Nanobody replacements against a DUF302 domain-containing protein from Acetatifactor

Target, the DUF302 domain-containing protein (possibly one domain of it): MDRLAENQYKLDININQMKKVGFKFDHELEEYVYKFPVYKYNGIPLIFCKLGIDEDTKRIWFNVCDSNNILYSPYYYKEFGKNRIIPQIEKEILKVLNKLKATKVN

Starting nanobody, with both chains numbered sequentially: QVQLQESGGGLVQAGGSLRLSCAASGTIFNYDPMGWYRQAPGKERELVASIFRDDIIDYADSVKGRFTISRDNAKNTVYLQMNSLKPEDTAVYYCAVLRIIDQAEGKFEAYWGQGTQVTVSS

All structures and binding outcomes here were computed, and none was checked by experiment.

Round 1. Replacing P with N at position 33 (CDR1) and F with D at 52 (CDR2) was likely a major setback against the template, meaning the best design so far. P33 had rested on target P74, and F52 on target D66 and Y72. The variant could not be placed reliably. Trading an aromatic ring for an acid beside D66 plausibly hurt, though neither replacement was tried alone.

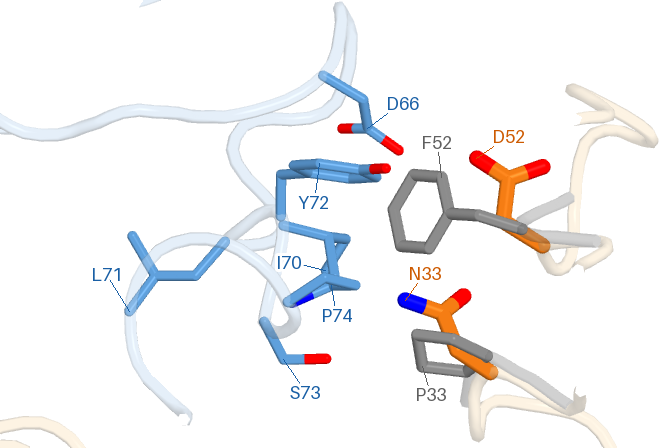
P to N at 33 and F to D at 52 on the earlier pose, with old side chains gray, new ones orange, and target residues including D66, Y72 and P74 blue. Each close-up shows one of several predicted models, with close polar atoms joined by dashes; the text follows the consensus of the predictions, so the two can differ.

Round 2. All told, the variant with R to G at position 53 and D to S at 54, both in CDR2, was predicted to bind far more weakly. R53 had formed a salt bridge with target D66 and a hydrogen bond to S67, while binder D54 had no lasting partner. No dependable pose emerged, and losing the charge pair was the likelier cause.

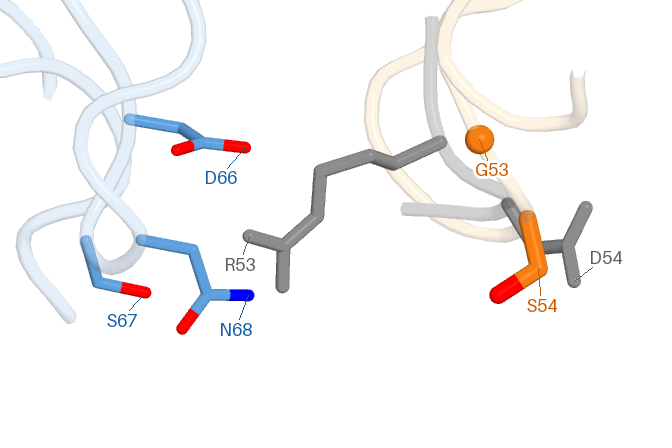
R to G at 53 and D to S at 54, overlaid on the earlier pose near target D66, S67 and N68.

Round 3. Relative to the template, A to Q at position 96 and V to L at 97, in CDR3, made the predicted interaction much weaker. A96 had sat against target F80, which V97 only grazed. The variant's placement was uncertain, but larger side chains may have crowded that ring.

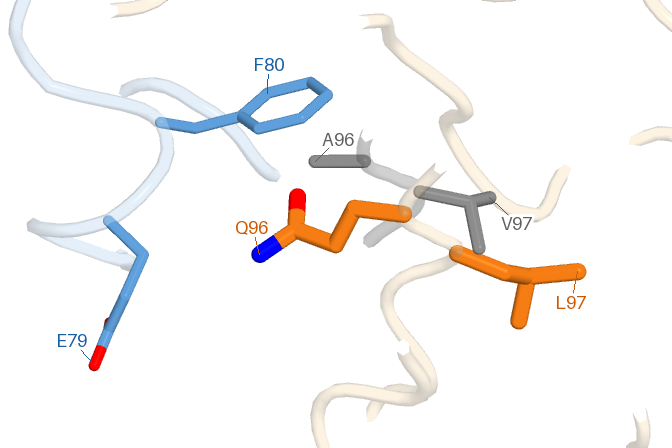
A to Q at 96 and V to L at 97, beside target E79 and F80.

Round 4. L to V at position 98, in CDR3, was likely a setback. L98 had nestled among target S73, Y77 and F80. The valine variant gave no trustworthy pose; presumably its shorter side chain could not span this largely aromatic patch.

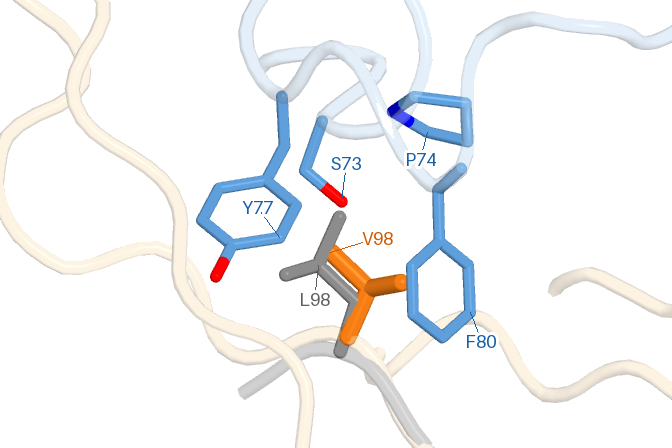
L to V at 98, overlaid on the earlier pose with target S73, P74, Y77 and F80.

Round 5. The variant with G to Q at position 106, in CDR3, was predicted to bind more strongly. Glycine had made no consistent contact, whereas glutamine lay against target Y76, probably reaching surface that had gone unused. This became the template.

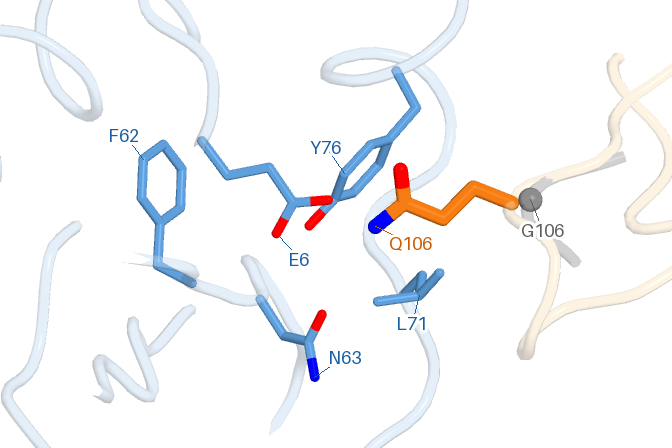
G to Q at 106, with target F62, N63, L71 and Y76.

Round 6. Against the new template, Q to V at position 103, in CDR3, made the predicted interaction far weaker. Q103 had hydrogen-bonded to the backbone of target N69 and L71 while leaning on I70 and L71. No reliable pose was found with valine, whose side chain cannot form such bonds.

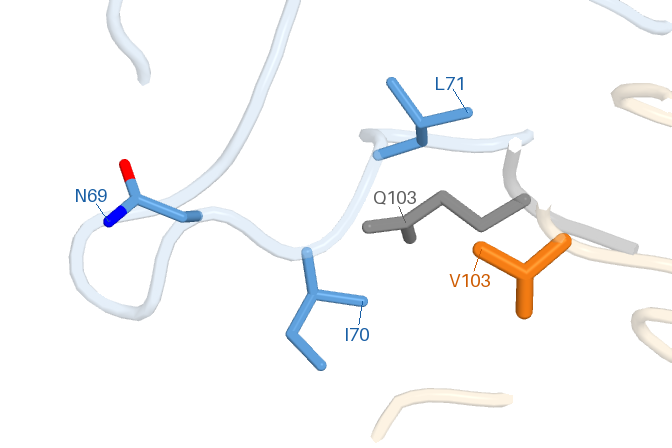
Q to V at 103, next to target N69, I70 and L71.

Round 7. F to S at position 108, in CDR3, was likely a step backward. The ring had covered target S73 and Y76, but serine only brushed L71, S73 and Y77. Binder Q106 gained contact with target L71 and hydrogen bonds to Y76 and the F62 backbone, apparently too little to offset the lost nonpolar surface.

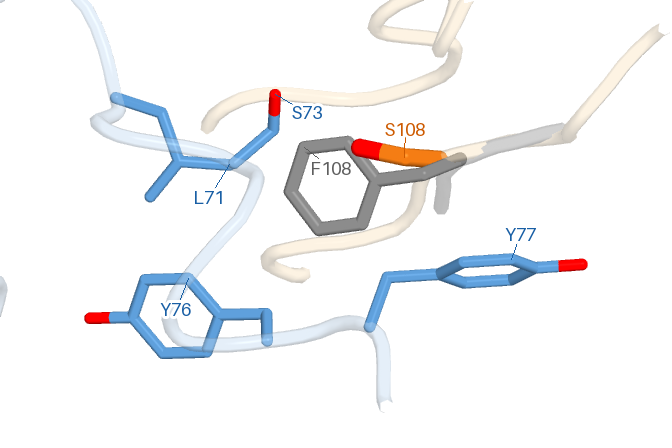
F to S at 108, with target L71, S73, Y76 and Y77.

Round 8. The variant with Y to K at position 59 (CDR2) and Q to S at 103 was expected to bind much more weakly. Either residue at 59 just skimmed target R84. S103 lost the backbone hydrogen bonds and hardly reached target L71. Together with round 6, this suggested that position 103 needed length as well as polarity.

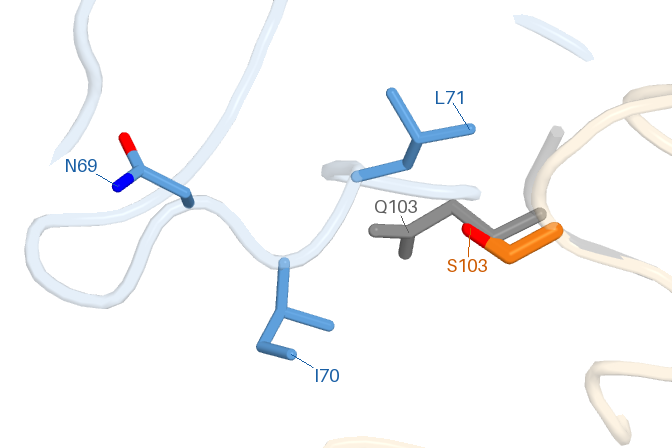
Q to S at 103, next to target N69, I70 and L71.

Round 9. Relative to the template, Q to T at position 106 weakened the predicted interaction greatly. The nanobody adopted a different pose, in which T106 left target Y76, hydrogen-bonded to Y72, N83 and R84, and touched I85. Those bonds belonged to another arrangement and were not additions to the existing interface.

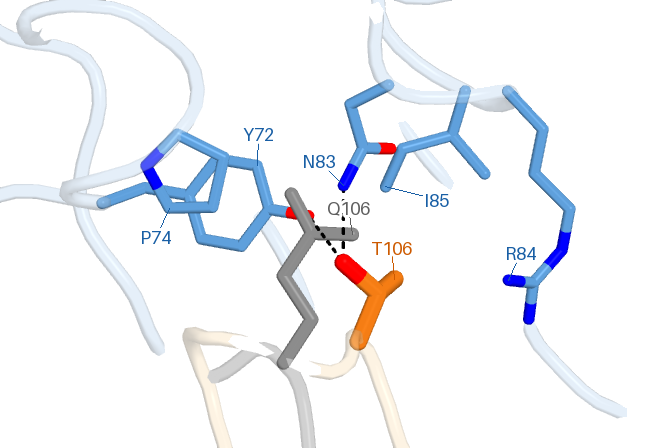
Q to T at 106, with the old binder laid onto the new pose near target Y72, N83, R84 and I85.

Round 10. Y to F at position 31 (CDR1) with L to M at 98 was likely a setback. F31 kept tyrosine's contact with target I70. M98 still met target S73, Y77 and F80 but missed P74, which leucine reached in this template, and binder A96 lost F80. Leucine's shape may have fitted better, though the missing hydroxyl at 31 could also have mattered.

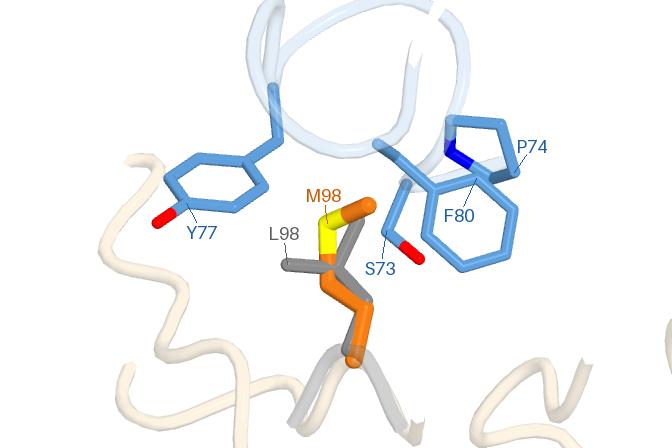
L to M at 98, among target S73, P74, Y77 and F80.

Round 11. Overall, the variant with I to L at position 56 and D to E at 58, both in CDR2, was predicted to bind more weakly. L56 kept target I47 and Y72, swapping L46 for Y39 and I85. E58 stayed against target N83 and I85 but lost R84, including aspartate's hydrogen bond to its backbone. Binder L98 also lost target P74. The longer acid may have overshot its partner.

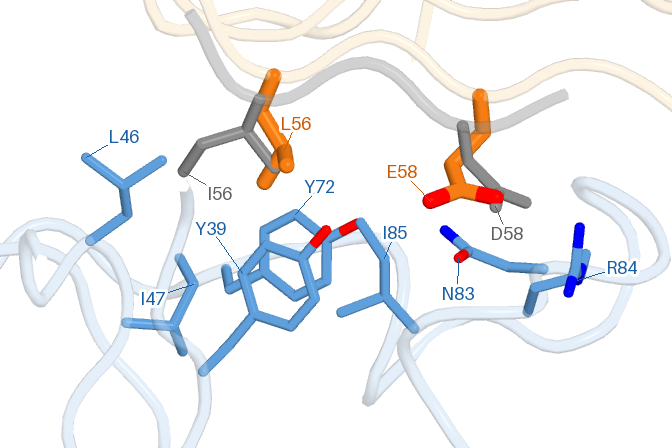
I to L at 56 and D to E at 58, with target L46, I47, Y72, N83, R84 and I85.

Round 12. Compared with the template, R to K at position 53 and L to R at 98 made the predicted interaction far weaker. K53 preserved the salt bridge to target D66. R98 kept target Y77 and F80 but lost S73 and P74, while binder F52 and A96 lost D66 and F80 respectively. Despite new contacts from Q106, a charge in that nonpolar patch was probably too costly.

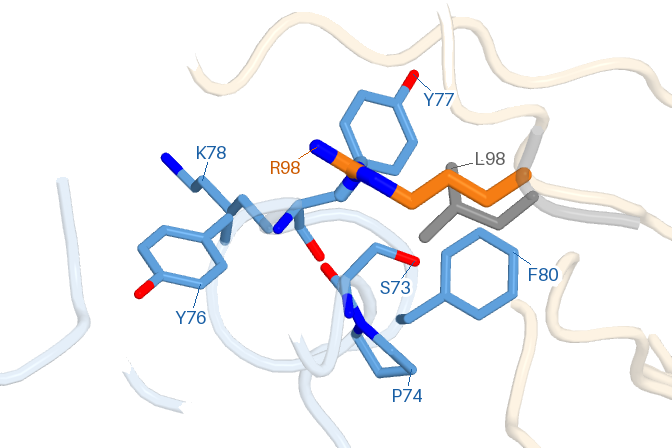
L to R at 98, among target S73, P74, Y77 and F80.

Round 13. P to T at position 33 with M to L at 34, both in CDR1, was likely an improvement. T33 kept proline's contact with target P74, reached F80 and hydrogen-bonded to S73. Binder Y31 gained hydrogen bonds to target D66 and N68, although F52 lost D66. Threonine's methyl and hydroxyl seemed to suit this mixed surface. Neither residue at 34 engaged the target, but an indirect effect remained possible. Both replacements entered the template.

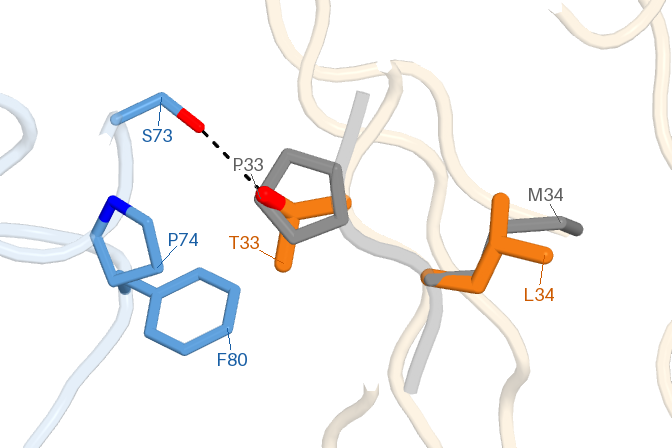
P to T at 33 and M to L at 34, with target S73, P74 and F80.

Round 14. All told, the variant with D to T at position 58 and L to W at 98 was predicted to bind far more weakly. T58 gave up target R84 and I85 and scarcely met N83. W98 lay against target Y77, E79 and F80, away from S73 and P74, and binder Y31 lost its new hydrogen bonds. Tryptophan was perhaps too bulky for leucine's place.

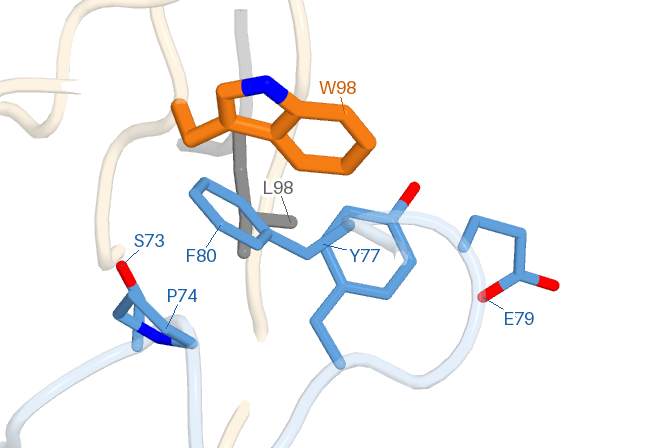
L to W at 98, with target S73, P74, Y77, E79 and F80.

Round 15. Relative to the template, D to T at position 58 alone made the predicted interaction weaker. Threonine hydrogen-bonded to target N83 but lost R84 and I85, while binder L47 lost N83 and L98 lost P74. The drop was smaller than in round 14, suggesting that W98 had added a penalty of its own.

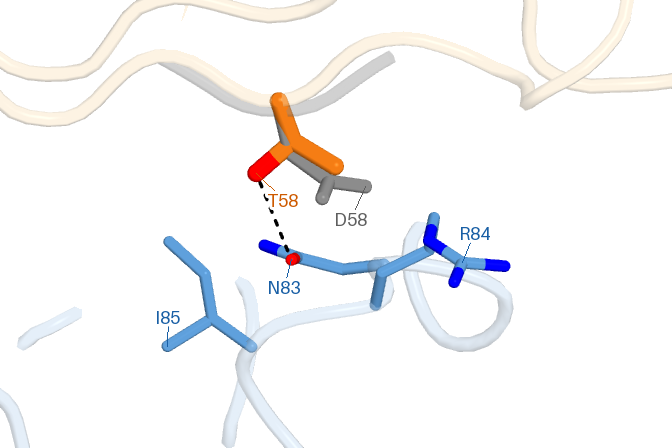
D to T at 58, beside target N83, R84 and I85.

Round 16. D to S at position 102 with F to V at 108, both in CDR3, was likely a step forward. S102 grazed target L71, where aspartate had lacked a regular partner. V108 kept target S73 and Y76 and exchanged L71 for Y77. Binder I100 settled against L71 and S73, and binder D58 gained a hydrogen bond to the target's I85 backbone. A compact nonpolar residue may have let the loop sit closer, but the replacements were not separated. Both were carried forward.

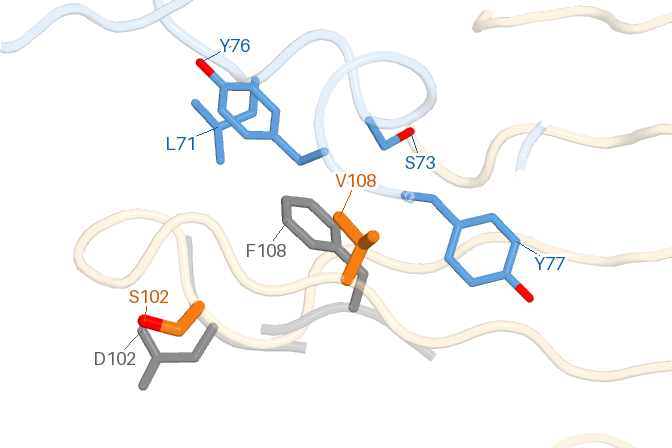
F to V at 108 and D to S at 102, with target L71, S73, Y76 and Y77.

Round 17. The variant with Y to R at position 59 and V to L at 108 was expected to bind more weakly. Position 59 remained marginal to target R84, and L108 met the same S73, Y76 and Y77 as valine. Binder L47 and S50 lost target F80 as A96 regained it, and Q106 lost a hydrogen bond to the target's F62 backbone. These shifts did not reveal which replacement was responsible.

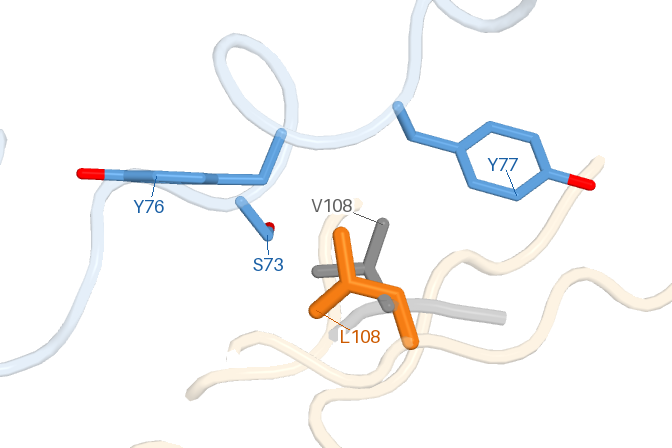
V to L at 108, against target S73, Y76 and Y77.

Round 18. Relative to the template, F to S at position 29, in CDR1, made the predicted interaction weaker. Neither side chain engaged the target, yet binder Y31 lost its hydrogen bonds to target D66 and N68, and binder D55 came close to the like-charged D66. F29 had probably supported the loop from within.

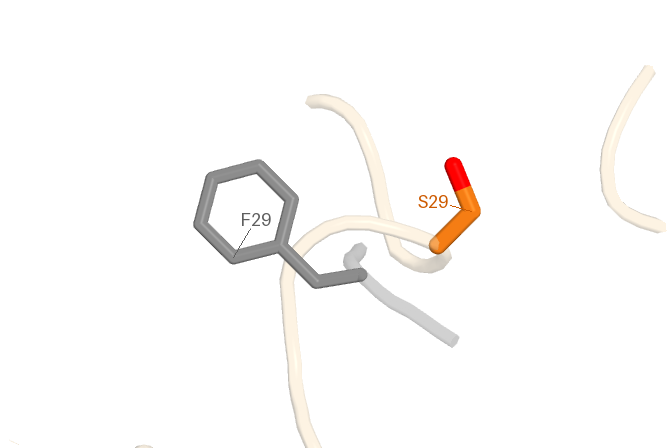
F to S at 29, with no target residue near enough to draw.

The best design was the round 16 template, carrying T33, L34, S102, Q106 and V108. It was predicted to bind far better than the start, with a confidently modelled interface.

Final nanobody: QVQLQESGGGLVQAGGSLRLSCAASGTIFNYDTLGWYRQAPGKERELVASIFRDDIIDYADSVKGRFTISRDNAKNTVYLQMNSLKPEDTAVYYCAVLRIISQAEQKVEAYWGQGTQVTVSS

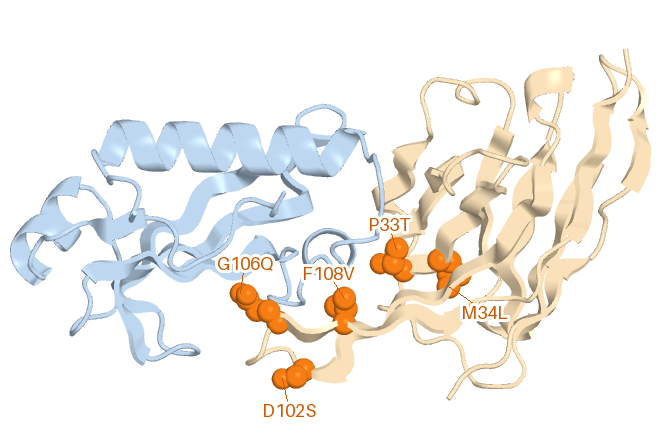
The whole final complex, with the target pale blue, the binder pale orange and side chains that differ from the start as orange spheres.

The predictions favored well-fitted nonpolar cover over target S73, P74, Y76, Y77 and F80. Leucine at binder position 98 was central, as every variant that replaced it fared worse. Around it, the best design had threonine at 33 and valine at 108, with binder Y37, L47 and S50 meeting F80, and F52 and I56 covering target Y72.

The favored polar contacts seemed to depend on reach. Glutamine at 103 bonded to the backbone of target N69 and L71, and glutamine at 106 reached F62, N63 and Y76. Aspartate at 58 held the target's N83 to I85 stretch, while binder D61 paired with R84. Target D66 was matched by a positive charge at 53 and the hydroxyl of binder Y31.

The predictions argued against shortening the glutamines, altering D58, or putting serine at 108 or at the apparently structural position 29. More tentatively, since these came in pairs, they disfavored bulk or charge at 98, larger residues at 96 and 97, and an acid facing target D66.